Scientist: The target is a tetratricopeptide repeat protein, possibly just one domain of it: MYQESLKISKELGDRSGIVRTLWQMGQIFQEKGNYKEALRCYHNASAIFYELDLPYKDLAGRLIAALKEEIGDALFDKYYEEVTADE

The binder is a nanobody, numbered sequentially along its chain, and starts as: QVQLQESGGGLVQAGGSLRLSCAASGRTYWIVRYGWFRQAPGTEREFVAAIEWSEETTYYADSVKGRFTISIDKAKNTVYLQMNSLKPEDTAVYYCAASNDLGYIDEFNYWGQGTQVTVSS

The predicted pose of the binder on its target:
Amino acid sequence: MYQESLKISKELGDRSGIVRTLWQMGQIFQEKGNYKEALRCYHNASAIFYELDLPYKDLAGRLIAALKEEIGDALFDKYYEEVTADE
Amino acid sequence: QVQLQESGGGLVQAGGSLRLSCAASGRTYWIVRYGWFRQAPGTEREFVAAIEWSEETTYYADSVKGRFTISIDKAKNTVYLQMNSLKPEDTAVYYCAASNDLGYIDEFNYWGQGTQVTVSS
């Protein structure tokens, strides 16, 4: 299952590369305390996982939930609204 | 940001069984894949097994297929390697590994300190 999904992502070219970059950049932002940009990266990656029906969508959900736990509901909700408004 | 701690190594007779554990701590929600590698003296570290966190898809080196089983307890952030029908050539230091990268299945960026497995004749 994962091998087939990764293979499909690689066959889609730039979309899989963009998703991998978003994933890695989000972790870098989170490590540096830039939680808004971390959320933006994870949210954008999650959207691509859903669009392409990739098995990674549950990984994105886990990351976003953990970010919410780390920064709290109030700040998370603020950043989520700002990130989605920019779409 | 992720730490890995192996346990369960030791001395076992050929034909025996051993179960290794690897406890992950820190930002474990970053981990997308776990693996086991091994290294005998004078050799390169070699891939043994991997498991994807999401759908728990497993991968094995040909040399261990049918004898070793990788598994995960997601609630405990703990990965296991069940080793059955052990042979003297399985003697090595076994390393737990983890990846936070959606890239290739054999690329890992977090490593444990290793646990010795010795299989005697």

How does it sit?

Colleague: CDR1 lies against the target's helices, around W23, Q27, Q30, R62 and L63. CDR2 covers target P55, D58 and L59, while CDR3 reaches R20, W23 and Q27. Both also touch target Y2. Every structure and binding effect here is computed, with nothing measured.

Scientist: The first round is R33→S in CDR1. The arginine only grazes target Y2.

Colleague: Predicted binding is improved, so this becomes the working design. Serine touches target L6, and binder E52 gains hydrogen bonds to the backbone of target K7 and I8. Removing a long side chain probably lets this stretch settle closer.

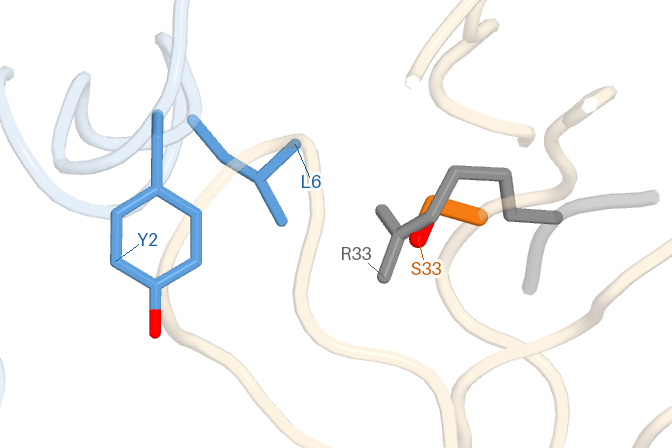
R33→S near target Y2 and L6, with the old side chain gray, the new one orange and target residues blue. Here and below, any dashes link polar atoms that lie close in one sampled model; a bond that most other predictions lack is treated as absent in the text.

Scientist: What about E55→F in CDR2? The glutamate rests against target P55 and Y56.

Colleague: It ranks far lower. Phenylalanine keeps both neighbors, but binder E52 loses its hold on target L6 and K7. The ring may unsettle the loop.

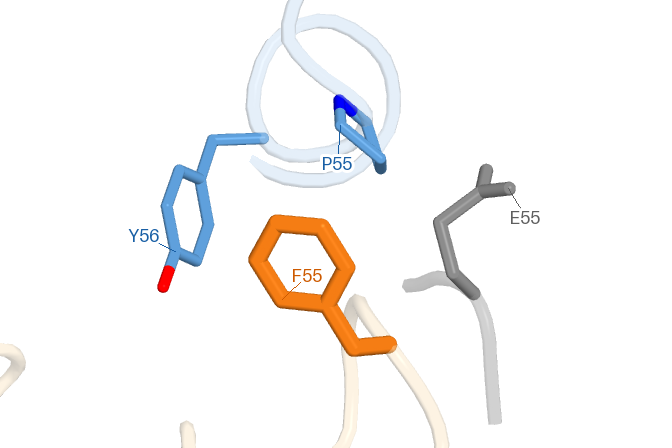
E55→F beside target P55 and Y56.

Scientist: In CDR3, Y104→R replaces a tyrosine lying along target Q3, E4 and S5.

Colleague: That is predicted to be very damaging. Arginine leaves that loop and ends up beside target R20, so lost packing and repulsion between positive charges probably both contribute.

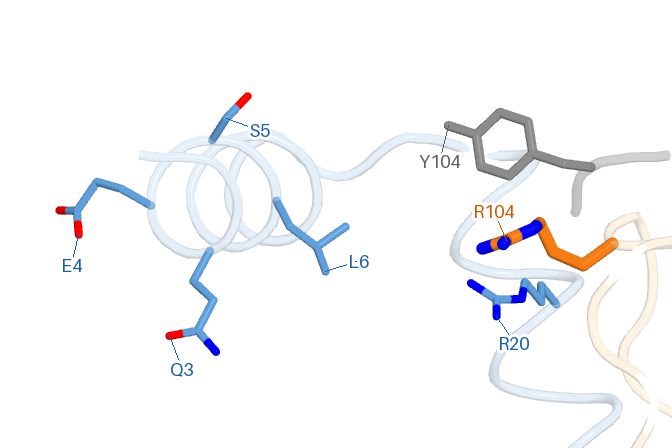
Y104→R with target Q3, E4, S5 and R20.

Scientist: Next is S54→Y/L102→R. The serine touches target Y56 and hydrogen-bonds to D58; the CDR3 leucine contacts target I8 and V19.

Colleague: The pair is far less likely to bind, by the model, and no reliable arrangement emerges. Crowding at 54 or a charge among hydrophobic neighbors at 102 could be responsible.

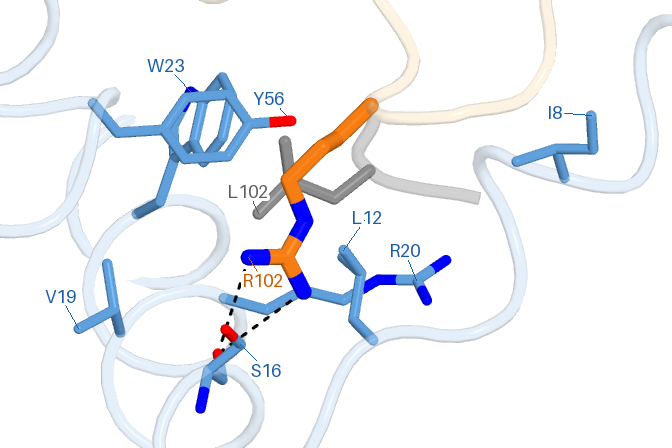
L102→R with target I8, V19, R20 and W23.

Scientist: And E55→K/Y104→F? The old residues meet target P55 and Y56, and Q3 through S5, respectively.

Colleague: Predicted binding is sharply reduced. Lysine forms a salt bridge with target E11 but approaches positive K7, while phenylalanine shifts to target R20. Either change may disturb the fit around the target's N-terminal stretch.

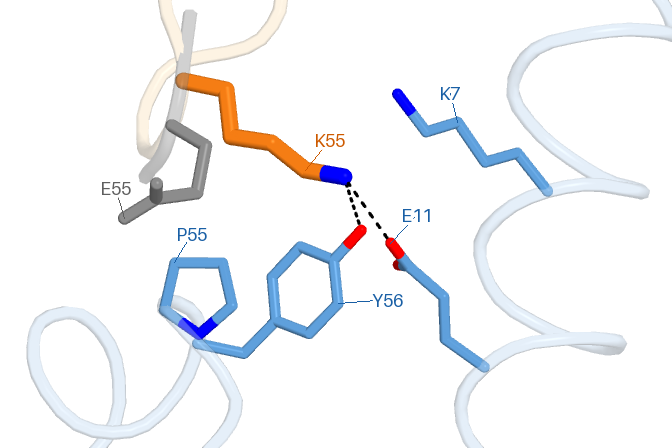
E55→K with target K7, E11, P55 and Y56.

Scientist: Consider V32→L/S54→R. The CDR1 valine leans on target W23, and the serine bonds to target D58.

Colleague: This is predicted to be harmful. Arginine makes a salt bridge with D58, but leucine scarcely reaches W23, and binder I31 loses its backbone bond to target R62. The larger side chains may displace CDR1.

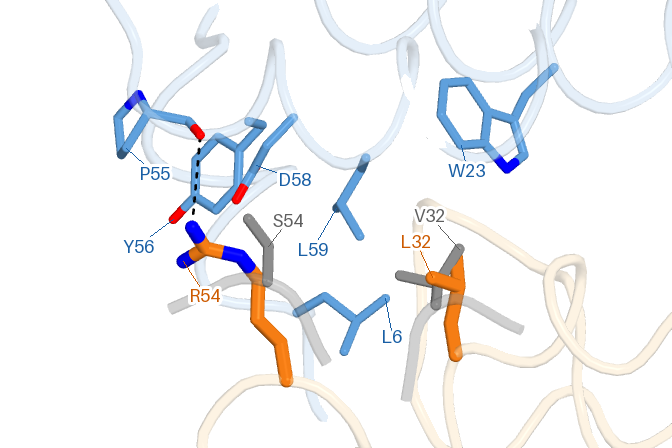
V32→L/S54→R with target W23, P55, Y56, D58 and L59.

Scientist: What does W30→R do? This CDR1 tryptophan contacts target Q27, Q30, E31 and L63, with hydrogen bonds to Q30 and Y42.

Colleague: It ranks much lower. Arginine pairs with target E31, but those hydrogen bonds disappear, as does binder R27's salt bridge to target E70. The new charge pair apparently cannot offset the rearrangement.

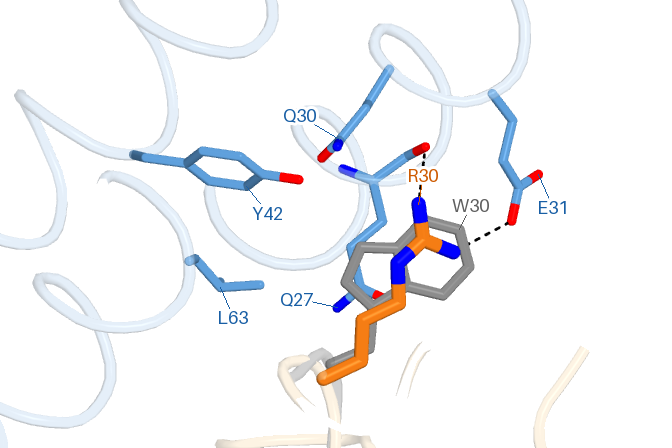
W30→R with target Q27, Q30, E31, Y42 and L63.

Scientist: In CDR2, take E52→G/Y59→N. Both old residues touch target L6 and hydrogen-bond to the backbone of K7.

Colleague: Together they are predicted to be highly damaging. Glycine merely brushes target E4, and asparagine meets Q3. Losing the bonds to the target backbone is a plausible cause, though neither mutation is isolated.

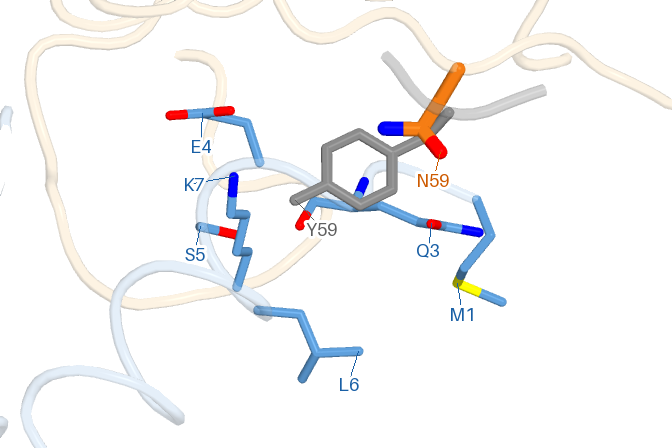
Y59→N beside target Q3, E4, L6 and K7.

Scientist: How about W30→L/Y59→I? Tryptophan spans target Q27 to L63, and tyrosine contacts target E4, L6 and K7.

Colleague: The model makes this much less likely to bind. Leucine retains only target Q27. Isoleucine touches target Y2, E4 and L6 but has no hydroxyl to offer K7, and binder E52's backbone-directed bonds vanish too. Hydrophobic contact may be a poor substitute for those bonds.

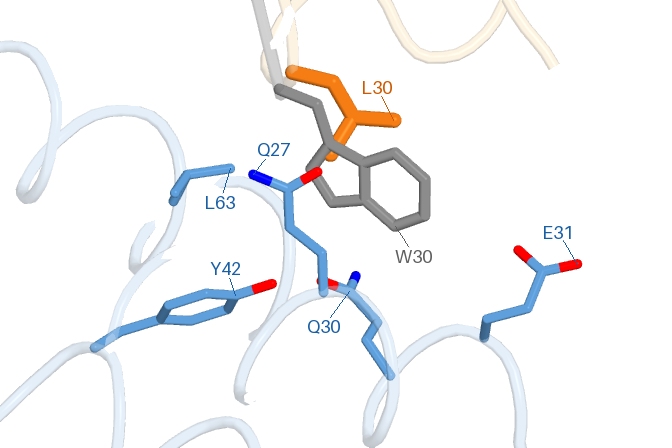
W30→L with target Q27, Q30, E31, Y42 and L63.

Scientist: W53→M changes the CDR2 tryptophan that lies across target D58, L59 and R62.

Colleague: Predicted binding is greatly reduced. Methionine hardly reaches L59 and R62, suggesting that a slim, flexible chain cannot replace the broad ring.

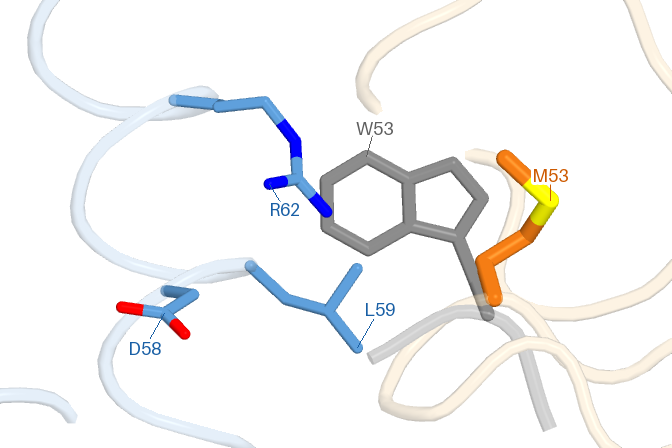
W53→M facing target D58, L59 and R62.

Scientist: And W53→Y, against the same target residues?

Colleague: That ranks far lower too. Tyrosine keeps L59 and R62 but misses D58. Aromatic character alone seems insufficient; the patch probably suits tryptophan's larger surface.

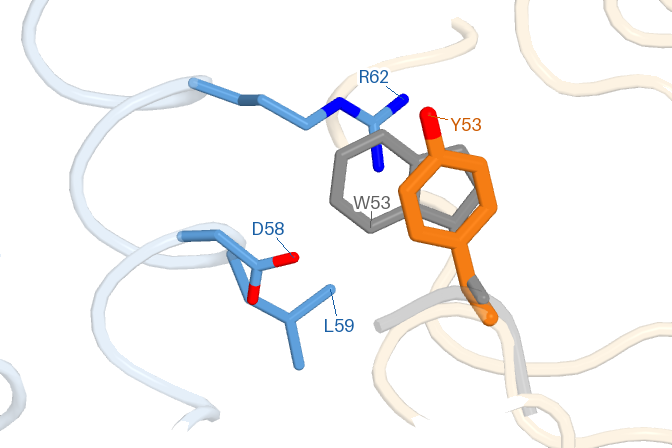
W53→Y facing target D58, L59 and R62.

Scientist: Now Y29→F/T57→M. The CDR1 tyrosine touches target R62 and A66, and the CDR2 threonine touches target K7.

Colleague: The combination is predicted to be very harmful. Phenylalanine keeps its neighbors and adds target L63, but methionine has little contact with K7, and binder E52 lets go of it. The trouble may lie around K7, though the mutations cannot be separated.

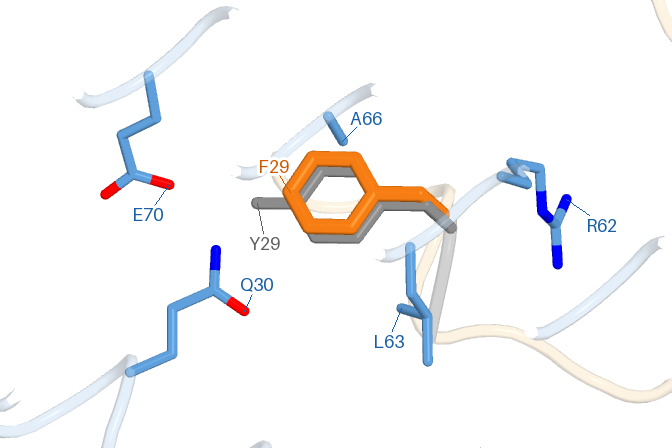
Y29→F with target R62, L63 and A66.

Scientist: What of W30→G/D101→T? The tryptophan has its contacts around target Q27, Q30 and Y42, and the CDR3 aspartate forms a salt bridge with target R20.

Colleague: This is predicted to be advantageous, and both mutations join S33 in the working design. Glycine's backbone hydrogen-bonds to target W23, threonine rests against target R20 and Q24, and binder G103 gains a bond to target S9. Perhaps glycine permits a closer approach than arginine or leucine does, but the gain could come from either mutation.

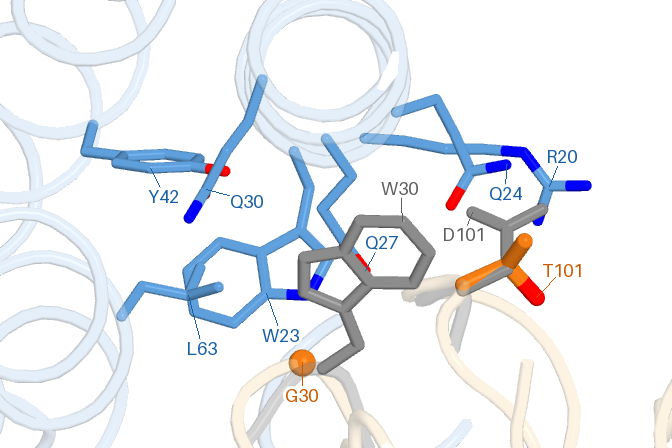
W30→G/D101→T with target R20, W23, Q24, Q27, Q30 and Y42.

Scientist: Then Y29→N/I105→F. Tyrosine contacts target R62, L63 and A66; the CDR3 isoleucine touches target E4 and L6, pairing with E4 backbone to backbone.

Colleague: It ranks far below the working design. Phenylalanine preserves those contacts, but asparagine misses L63. Binder G103's bond to target S9 also goes, along with framework K74's salt bridge to target D58. These scattered losses suggest a shifted fit.

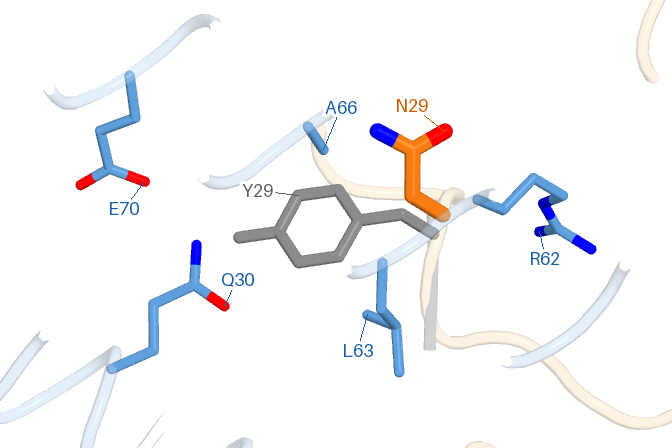
Y29→N with target R62, L63 and A66.

Scientist: N100→L alters a CDR3 asparagine that only skims target W23, Q24 and Q27.

Colleague: Predicted binding is essentially unchanged, and the working design keeps asparagine. Leucine also makes just glancing contact, so this side chain probably contributes little.

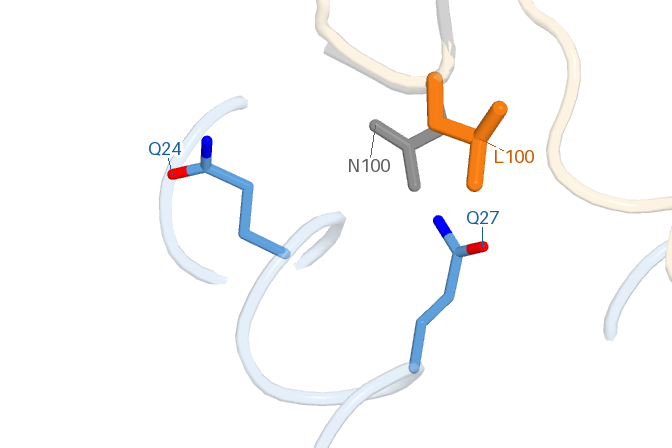
N100→L near target Q24 and Q27.

Scientist: What about S54→K? Serine sits against target Y56 and L59 and hydrogen-bonds to D58.

Colleague: It is far less likely to bind, by the model, which finds no dependable placement. Despite the acidic neighbor, lysine may simply be too long, consistent with the rounds containing tyrosine or arginine here.

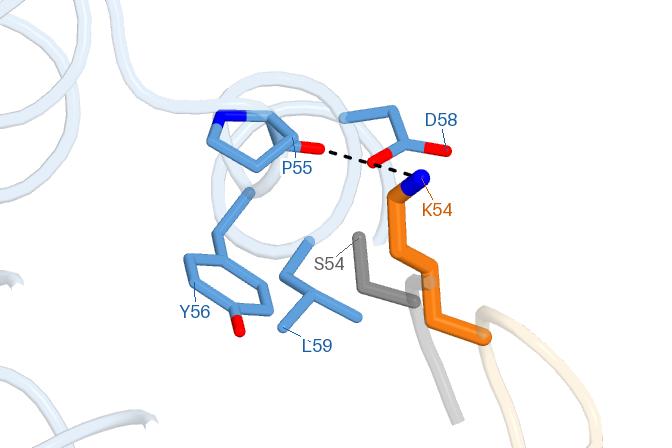
S54→K with target P55, Y56, D58 and L59.

Scientist: And T101→D/Y104→A? Threonine touches target R20 and Q24, while tyrosine lines target Q3 through S5.

Colleague: That is predicted to be severely damaging. Aspartate restores the R20 salt bridge, but alanine only brushes S5, and binder G30 loses its bond to target W23. Losing the tyrosine's surface is a likely contributor, although the aspartate may matter too.

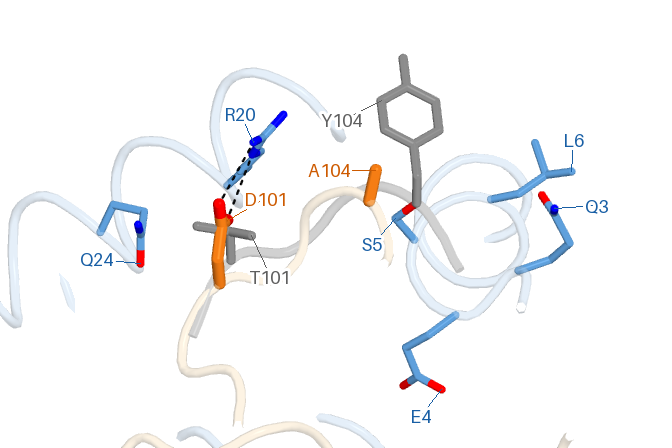
T101→D/Y104→A with target Q3, E4, S5, R20 and Q24.

Scientist: Which design is best overall?

Colleague: The one carrying W30→G/R33→S/D101→T. It ranks far higher than the start, with a confidently predicted interface: QVQLQESGGGLVQAGGSLRLSCAASGRTYGIVSYGWFRQAPGTEREFVAAIEWSEETTYYADSVKGRFTISIDKAKNTVYLQMNSLKPEDTAVYYCAASNTLGYIDEFNYWGQGTQVTVSS

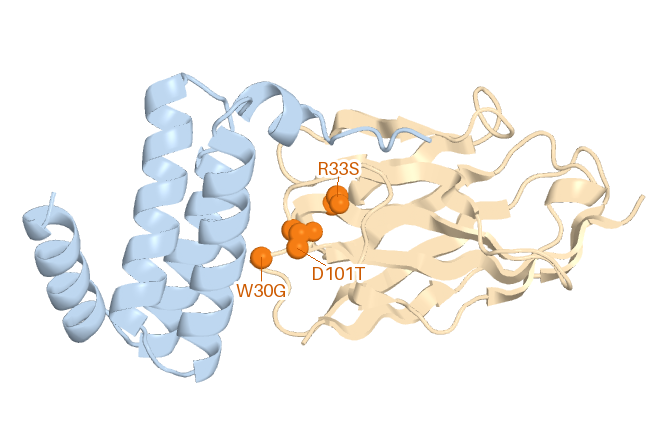
The whole final complex, target pale blue and binder pale orange, with side chains changed from the start as orange spheres.

Scientist: So what does this target want from a binder?

Colleague: The predictions favor a close grip on its N-terminal stretch. Binder E52 and Y59 supply polar groups to the target backbone at K7, Y104 covers Q3 through S5, and G103 and I105 pair with it backbone to backbone. Many lower-ranking designs lose E52's bond to K7, even when mutated elsewhere.

On the target's helices, they favor a broad tryptophan at binder position 53 and a small hydrogen-bonding serine at 54. Hydrophobic L102 fits among target I8, V19 and W23, and Y29 covers R62, L63 and A66, though neither is varied alone. Small residues are favored at 33 and, as a pair, glycine at 30 with threonine at 101. Position 100 appears tolerant.

They argue against long or bulky side chains at 54, a smaller one at 53, phenylalanine at 55, and positive charge at 104 near target R20. A new salt bridge is no guarantee of better predicted binding when the surrounding fit suffers.